# Side-chain swaps in an antibody against a DUF1871 protein

The starting design is an antibody Fv, modelled with its heavy-chain loops spread over a patch of loops and helices on the target and its light chain touching one edge. The target is a DUF1871 domain-containing protein from Bacteroidota. All structures and outcomes here come from computation, with no assay behind them.

Target: MKNIIKGINQILAEWDPLDLGGDISSDEYQSYVPQIMKHIKNEKSLTYCLEQIFINNLETGYDRNNDEHKKKLAAVVEKIIKLQT

Starting design: VH: EVQLQESGPSLVKPSQTLSLTCSVTGDSVTDRVHSWIRKFPGNKLEYMGYINIFGLTKYHPSLKSRISITRDTSKNQYYLQLNSVTTEDTATYYCARGHLLYWGQGTSVTVSS VL: DIVLTQSPATLSVTPGDSVSLSCRASQSVGSRLHWYQQKSHESPRLLIKYASQSLSGIPSRFSGSGSGTDFTLSINSVETEDFGMYFCQQSYESISTFGGGTKLEIK

Computed backbone of the complex, before any changes:
């Protein structure tokens, strides 16, 4: 459980869509980890959860209608789901 | 290893548009924020602006009316356009990757008649 | 804009001396202050991130301290390869600013 939480935070910090910078950005994204944890067993709901965070809460410029953005998010979703194995 | 290489003209006439290219190798231009920074004669540095992983741009307020940063993901390049240049735009221009700034080699640009 | 004021403008030292370089911010930047070295005809190189965090490949004689508005880069026992320009950068705002630099030169 703690390893999965740490893993999610590390994945978001490495991706860093807000450009907040490595170690410090992990604290910024950490507030969303509990919300993300609720969806880690369902790829579709996890994708939607992350989209809502990056569109509405963080205003990153993510566009759900952009195929390249969706590919990047899908890669992040895959990494998070793989933390359970 | 990631490498950044600036290219473009070394001499531009006043009132013209300065256009520079940054070629990124070793990693994707869409995997990090990328920025343009310039160093004036006298060693003053100015962070001109950036393009993030989703293509969102942000610019220094003093340049906002005449700067554009764009990219071409198929070429793994991003670009600076600075319109209506004057001699005060004479500087060394650097492309940079990430928020902790991994710098290119820089390219010297002179604005002169 | 957050103004970063570096002092002194020039530091003339003999190899083996220990020195401190100052960077002051016009408002708090927390720990989002980074130090760069730029030698003649080279691009800037990151030395210290987040005020005090070391980097792999940077000699241990370089250290940083401070938070908020007052920051210091320390070089313990300056070596001949250390001469050059030193800049601080704040990343508290998404559009960064830089200090005016300190030139470290041989006495």
């Amino acid at each position: 459980m703690k390893n999965i939480i740490k893993g999610i935070n590390q994945i978001l910090a490495e991706w860093d869509p807000l450009d907040l910078g490595g170690d410090i950005s992990s604290d910024e994204y950490q507030s969303y980890v509990p919300q993300i944890m609720k969806h880690i067993k369902n790829e579709k709901s996890l994708t939607y959860c992350l989209e809502q965070i990056f569109i509405n809460n963080l205003e990153t410029g993510y566009d759900r209608n952009n195929d390249e953005h969706k590919k990047k998010l899908a890669a992040v979703v895959e990494k998070i789901i793989k933390l359970q194995t | 290893e990631v490498q950044l290489q600036e290219s473009g003209p070394s001499l531009v006439k006043p009132s013209q548009t300065l256009s520079l290219t940054c070629s990124v190798t070793g990693d994707s231009v869409t995997d990090r924020v990328h920025s343009w920074i310039r160093k004036f004669p006298g060693n003053k540095l100015e962070y001109m602006g950036y393009i993030n992983i989703f293509g969102l741009t942000k610019y220094h307020p003093s340049l906002k009316s005449r700067i554009s940063i764009t990219r071409d993901t198929s070429k793994n390049q991003y670009y600076l356009q600075l319109n209506s240049v004057t001699t005060e735009d004479t500087a060394t221009y650097y492309c940079a990757r990430g928020h902790l700034l991994y710098w290119g080699q820089g390219t010297s640009v002179t604005v002169s008649s | 804009d957050i103004v970063l004021t570096q002092s002194p403008a020039t530091l003339s030292v003999t190899p083996g001396d220990s020195v401190s370089l100052s960077c002051r911010a016009s408002q708090s930047v927390g720990s989002r202050l980074h130090w760069y070295q730029q030698k003649s005809h080279e691009s800037p190189r990151l030395l210290i991130k987040y005020a005090s965090q070391s980097l792999s490949g940077i000699p241990s004689r370089f250290s940083g301290s401070g938070s908020g508005t007052d920051f210091t880069l320390s070089i313990n026992s300056v070596e001949t390869e250390d001469f050059g320009m030193y800049f601080c950068q704040q990343s508290y705002e998404s559009i960064s600013t830089f200090g005016g630099g300190t030139k470290l030169e041989i006495k």

Binder residues carry H: for the heavy chain or L: for the light chain, and unprefixed residues belong to the target. Numbering runs sequentially along each chain.

In CDR-H2, H:Ile53 and H:Phe54 rest against Trp15 and Pro17, while H:Asn52 hydrogen-bonds to the backbone of Thr60. In CDR-H1, H:Thr30 and H:Asp31 engage Lys72, and H:Val33 lies against Asp19. H:His99, L:Arg32 and L:Tyr50 meet the target loop around Leu20 and Gly21. This design is the first running best.

## Step 1: H:Ile53Arg + H:Leu56His + H:His99Tyr

If these three swaps were made, predicted binding would probably be compromised. H:Ile53 covers Trp15 and Pro17, H:Leu56 grazes Glu59 and Thr60, and H:His99 in CDR-H3 leans on Gly21. The variant has no reliable pose, so its contacts are unknown. A charge on the nonpolar patch or a larger ring beside Gly21 could be unfavorable, but neither is tested alone.

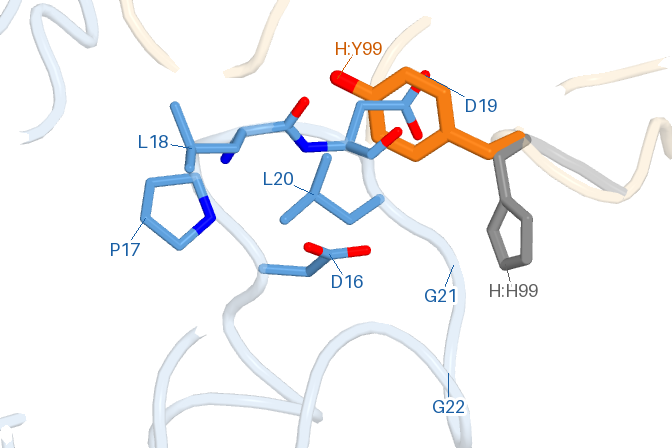
H:His99Tyr laid onto the earlier pose near Asp19, Leu20 and Gly21, with the old side chain gray, the new one orange and target residues blue. In every panel, a dashed line is a polar contact in that particular model; the text follows the consensus of the predictions, so the two can differ.

## Step 2: H:Thr30Trp

Set against the running best, H:Thr30Trp is predicted to be a weaker binder. Threonine hydrogen-bonds to Lys72 through both its backbone and its side chain. Tryptophan's placement is uncertain, but it lacks the hydroxyl and may be too bulky beside this helix.

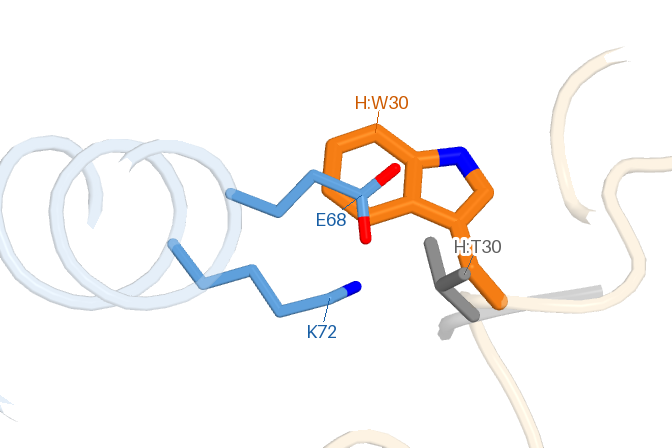
H:Thr30Trp beside target Glu68 and Lys72.

## Step 3: H:Phe54Leu

Relative to the running best, H:Phe54Leu makes the modelled interaction far weaker. The phenyl ring nestles among Trp15, Pro17, Thr60, Gly61, Tyr62 and His69, and the residue's backbone hydrogen-bonds to His69. No dependable pose emerges with leucine. Since leucine is also hydrophobic, the loss suggests that this aromatic-lined site needs the size and flat shape of the ring as well.

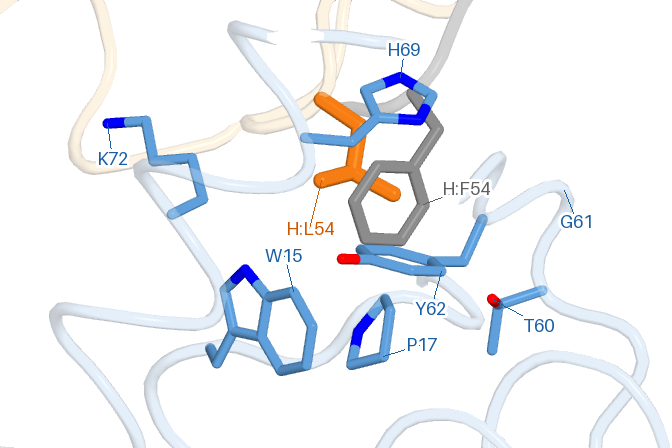
H:Phe54Leu among target Trp15, Pro17, Tyr62 and His69.

## Step 4: L:Arg32Asn

The predicted binding of L:Arg32Asn is judged worse than that of the running best. This CDR-L1 arginine hydrogen-bonds to the backbone of Leu20 and lies along Ile24. Asparagine can also donate hydrogen bonds but may be too short to reach, although the variant's geometry is unresolved.

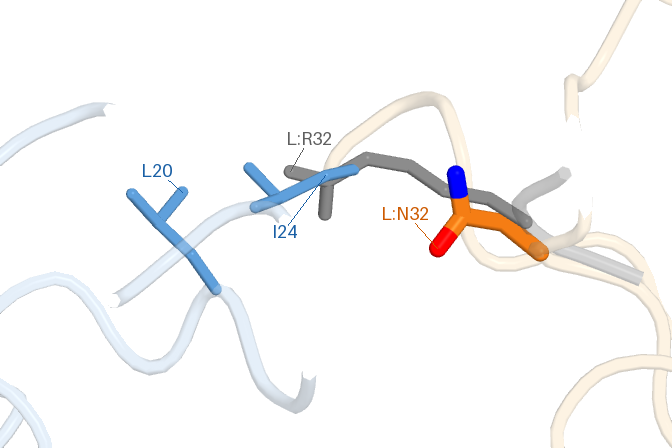
L:Arg32Asn near target Leu20 and Ile24.

## Step 5: H:Phe54Met + L:Arg32Glu + L:Tyr50Arg

This variant loses predicted affinity. It gives up the ring beside Trp15, the arginine that bonds to Leu20, and the CDR-L2 tyrosine that rests on Gly21 and bonds to its backbone. The replacements cannot be placed with confidence, and any of them could contribute to the loss.

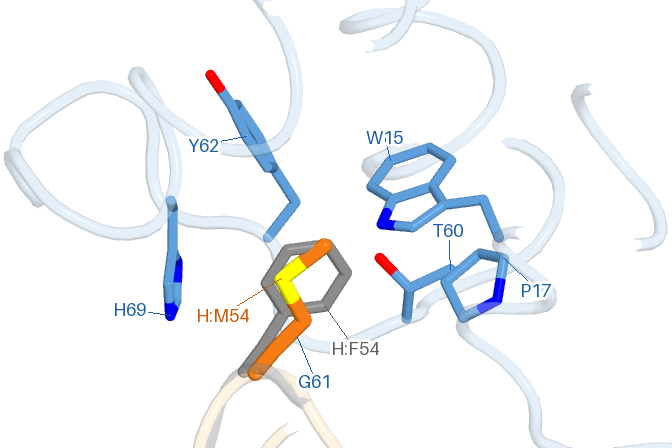
H:Phe54Met with target Trp15, Pro17, Tyr62 and His69.

## Step 6: H:Thr30Gln

The expected effect of H:Thr30Gln on affinity is detrimental. Glutamine is polar, but whether it keeps threonine's hydrogen bonds to Lys72 is unknown because the pose is uncertain. Together with the tryptophan result, this suggests that a short side chain bearing a hydroxyl suits the spacing here.

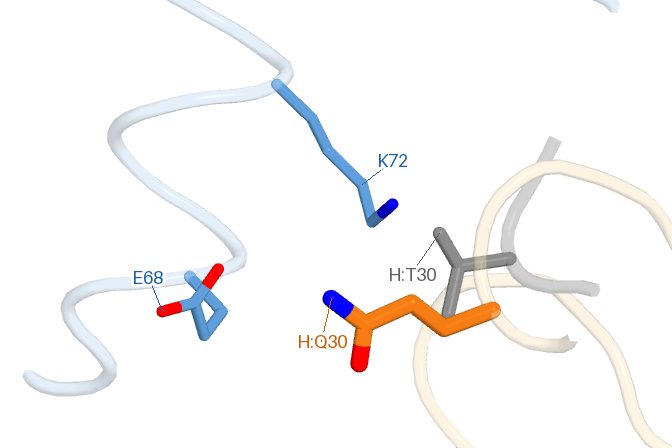
H:Thr30Gln next to target Glu68 and Lys72.

## Step 7: H:Ile53Thr

If H:Ile53Thr were made, binding would be expected to suffer. Isoleucine presses against the rings of Trp15 and Pro17. Threonine keeps the branched shape but is smaller and more polar, so it probably covers them less well. There is no trustworthy pose to confirm this.

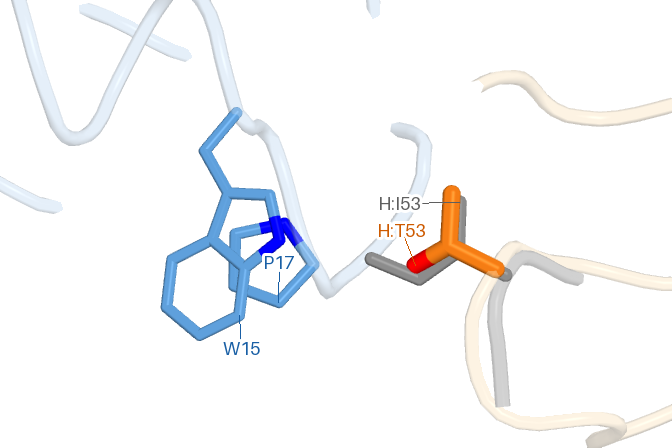
H:Ile53Thr beside target Trp15 and Pro17.

## Step 8: H:Asp31Arg

Compared with the running best, H:Asp31Arg is modelled as a weaker binder. Aspartate forms a salt bridge with Lys72. Arginine's position is unsettled, but reversing the charge removes that attraction and could repel the lysine.

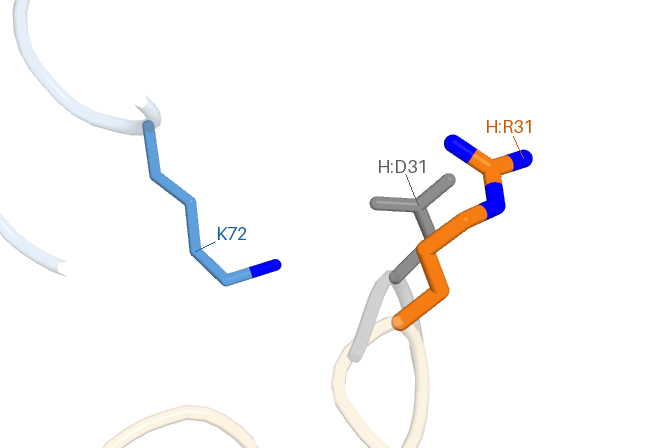
H:Asp31Arg near target Lys72.

## Step 9: H:Asp31Ala

H:Asp31Ala makes the predicted interaction weaker than in the running best. Alanine cannot form the salt bridge to Lys72, and the variant gives no firm pose. Because alanine adds neither bulk nor positive charge, the result suggests that the acidic group is useful in itself.

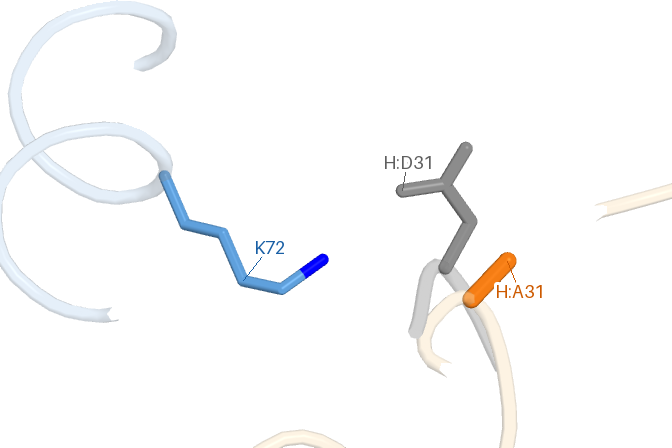
H:Asp31Ala with target Lys72.

## Step 10: H:Arg32Lys + H:Asn52Arg + H:Gly98Arg

Against the running best, this variant's computed binding is judged worse. Beforehand, H:Arg32 only brushes Glu14, H:Asn52 bonds to the backbone of Thr60, and H:Gly98 in CDR-H3 has no consistent target contact. The new contacts are undetermined. Two long arginines in place of small residues might crowd the interface, but their effects cannot be separated from each other or from the lysine's.

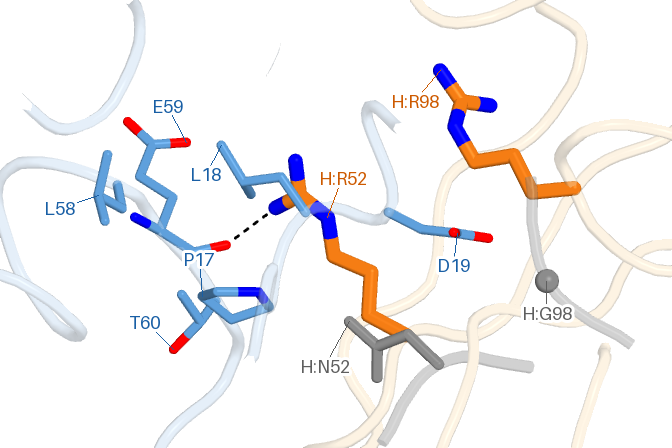
H:Asn52Arg and H:Gly98Arg near target Pro17, Asp19, Glu59 and Thr60.

## Step 11: H:Arg32Phe

The H:Arg32Phe variant is predicted to lose affinity. This CDR-H1 arginine makes only glancing contact with Glu14, and phenylalanine has no reliable placement, so the contacts do not explain the loss. Longer-range attraction to the acidic target or support for the loop's shape may be involved.

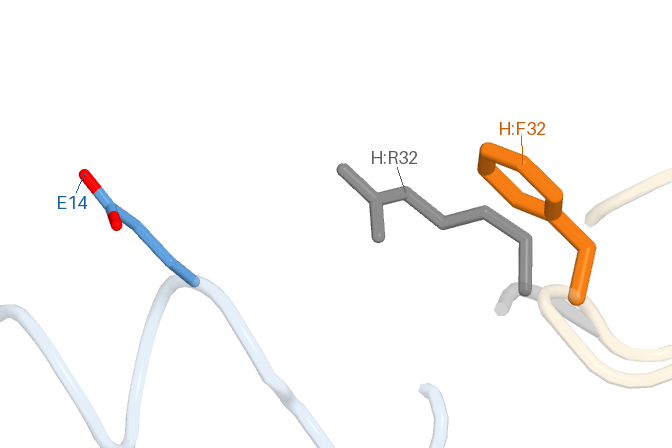
H:Arg32Phe beside target Glu14.

## Step 12: H:Asp31Asn + H:Phe54Tyr + L:Lys49Pro

The computed effect of these swaps on affinity is detrimental. Asparagine removes the charge paired with Lys72, and tyrosine adds a hydroxyl to the ring that sits among Trp15 and its neighbors. L:Lys49 is a framework residue with no stable target contact, though proline could distort the backbone there. With no clear pose, each remains a possible cause.

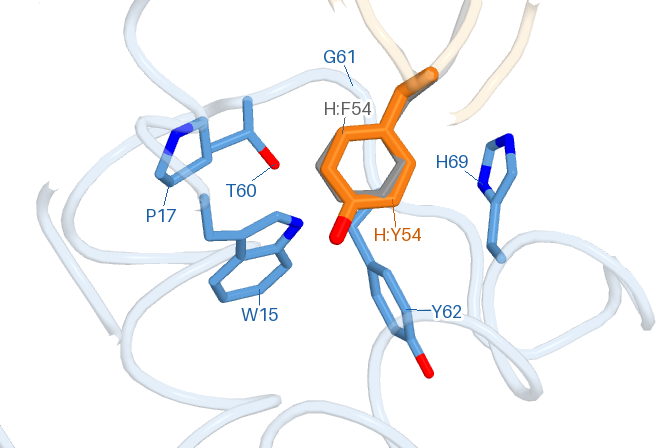
H:Phe54Tyr among target Trp15, Pro17, Tyr62 and His69.

## Step 13: H:Phe54His

If H:Phe54His were made, predicted binding would probably be severely compromised. Histidine keeps a flat ring for the site lined by Trp15, Tyr62 and His69, but it is smaller and more polar, and its contacts cannot be established. Read alongside leucine, it suggests that the site favors a ring that is both aromatic and nonpolar.

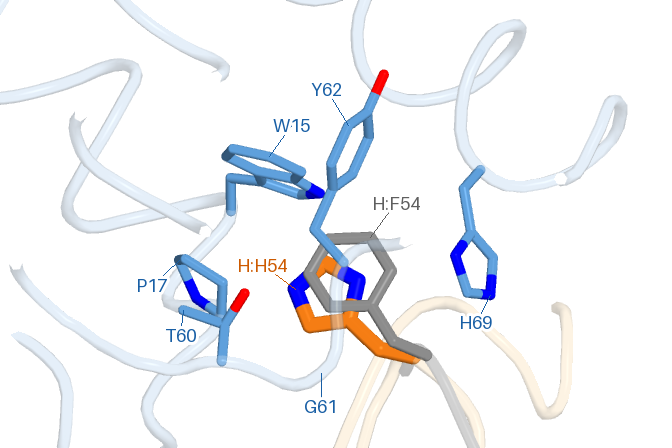
H:Phe54His laid onto the earlier pose, with target Trp15, Pro17, Tyr62 and His69.

## Step 14: H:Asn52Glu

Set against the running best, H:Asn52Glu is expected to be a weaker binder. Asparagine's amide hydrogen-bonds to the backbone of Thr60. Glutamate is longer and, when charged, cannot donate a hydrogen bond. Either difference could matter, though the pose is too uncertain to tell.

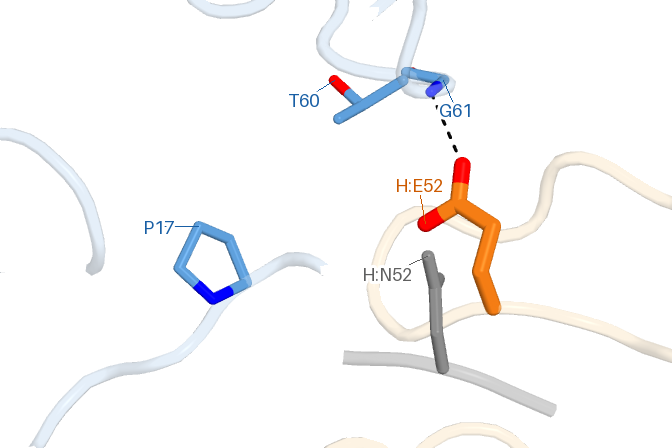
H:Asn52Glu near target Pro17, Thr60 and Gly61.

## Step 15: H:Gly98Glu + H:His99Arg + L:Gln53Lys

Relative to the running best, still the starting design, these swaps make the predicted interaction stronger. Where H:His99 leaned on Gly21, H:Arg99 lies against Asp19 and Leu20 and bonds to Asp19 through its own backbone. H:Glu98 grazes Asp19, whereas glycine had no steady contact. In CDR-L2, L:Lys53 touches Asp23 as lightly as glutamine did. The unchanged L:Tyr50 gains a hydrogen bond to the backbone of Leu20.

The gain may reflect a better seating of this target loop, or attraction between lysine and Asp23, but no single swap can take the credit. All three are carried forward in the new running best.

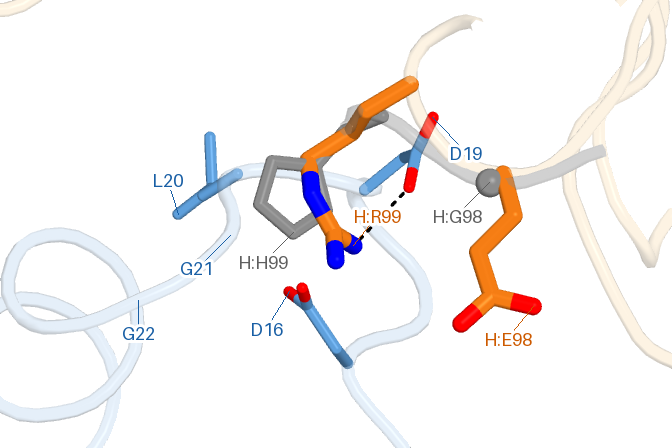
H:His99Arg and H:Gly98Glu beside target Asp19, Leu20 and Gly21.

## Step 16: L:Arg32Phe

The modelled binding of L:Arg32Phe is judged worse than that of the running best. Arginine now only skims Ile24, whereas phenylalanine sits firmly against it, so the contacts do not account for the result. Every replacement tried here removes a positive charge, which may be useful near the target's acidic residues.

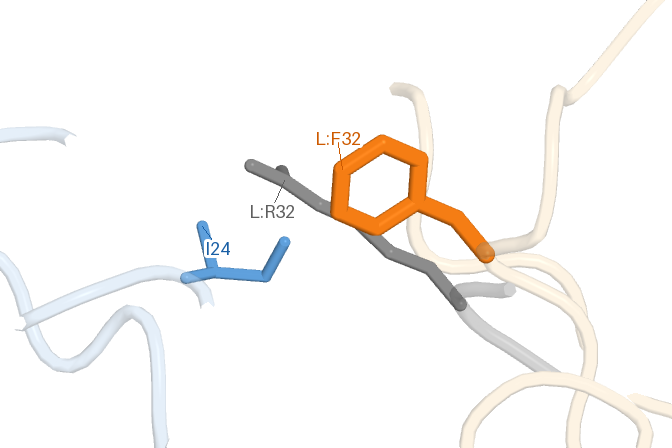
L:Arg32Phe next to target Ile24.

## Step 17: H:Arg99His

The H:Arg99His variant gains a great deal of predicted affinity. Arginine's packing against Asp19 and Leu20 disappears, but the bond from the binder's backbone to Asp19 remains, and histidine's side chain adds a hydrogen bond to the backbone of Asp19. The compact polar ring seems suited to this reciprocal pairing.

This variant becomes the running best. Because it restores the original histidine, it also implies that the earlier gain comes from H:Gly98Glu, L:Gln53Lys or both, with arginine a handicap in their company.

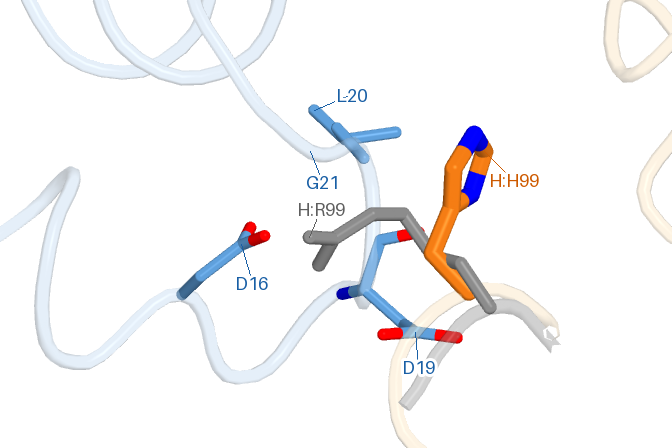
H:Arg99His with target Asp16, Asp19, Leu20 and Gly21.

## Step 18: H:His99Ile

The predicted effect of H:His99Ile on affinity is strongly detrimental. The hydrogen bonds with Asp19 vanish, and isoleucine merely brushes Leu20 and Gly21. Elsewhere, H:Leu56 loses its packing against Thr60, hinting at a wider shift. A branched, nonpolar side chain apparently cannot stand in for histidine's polar ring, and the swap is not kept.

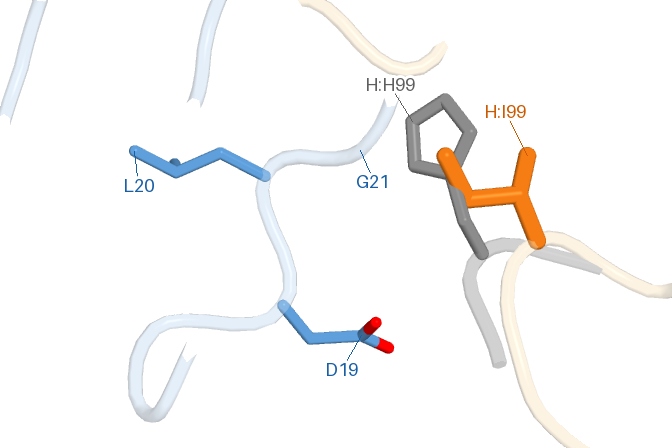
H:His99Ile near target Asp19, Leu20 and Gly21.

## The resulting design: H:Gly98Glu + L:Gln53Lys

The best design overall comes from step 17. It is predicted to bind far better than the start, and its interface is modelled with moderate confidence.

Final design: VH: EVQLQESGPSLVKPSQTLSLTCSVTGDSVTDRVHSWIRKFPGNKLEYMGYINIFGLTKYHPSLKSRISITRDTSKNQYYLQLNSVTTEDTATYYCAREHLLYWGQGTSVTVSS VL: DIVLTQSPATLSVTPGDSVSLSCRASQSVGSRLHWYQQKSHESPRLLIKYASKSLSGIPSRFSGSGSGTDFTLSINSVETEDFGMYFCQQSYESISTFGGGTKLEIK

In this model, L:Lys53 forms a salt bridge with Asp23, and L:Tyr50 engages Leu20 instead of Gly21. H:Glu98 makes no prominent target contact, so any contribution from it is unexplained. The two retained swaps are never tested apart.

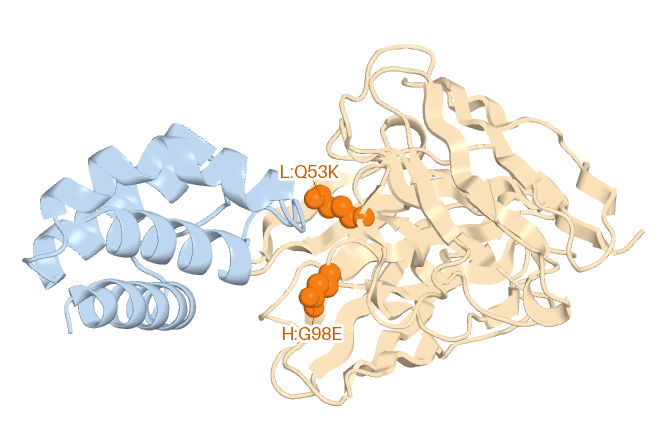
The whole final complex, with the target pale blue, the binder pale orange and the side chains from H:Gly98Glu and L:Gln53Lys as orange spheres.

## What this target wants from a binder

The predictions favor a nonpolar core in CDR-H2, with phenylalanine at H:54 against Trp15, Thr60, Gly61, Tyr62 and His69, and isoleucine at H:53 over Trp15 and Pro17. Around that core they favor compact polar side chains: threonine at H:30 and aspartate at H:31 for Lys72, asparagine at H:52 for the backbone of Thr60, and especially histidine at H:99 for Asp19.

They also favor lysine at L:53, facing Asp23, in combination with glutamate at H:98. H:Val33, H:Leu56 and L:Tyr50 complete the modelled interface, though none is tested on its own. The arginines at H:32 and L:32 appear worth keeping despite their slight contacts.

The largest predicted penalties come from leucine or histidine at H:54 and from isoleucine or arginine at H:99. The predictions also argue against larger residues at H:30, removing the acid at H:31, adding one at H:52, and making H:53 polar.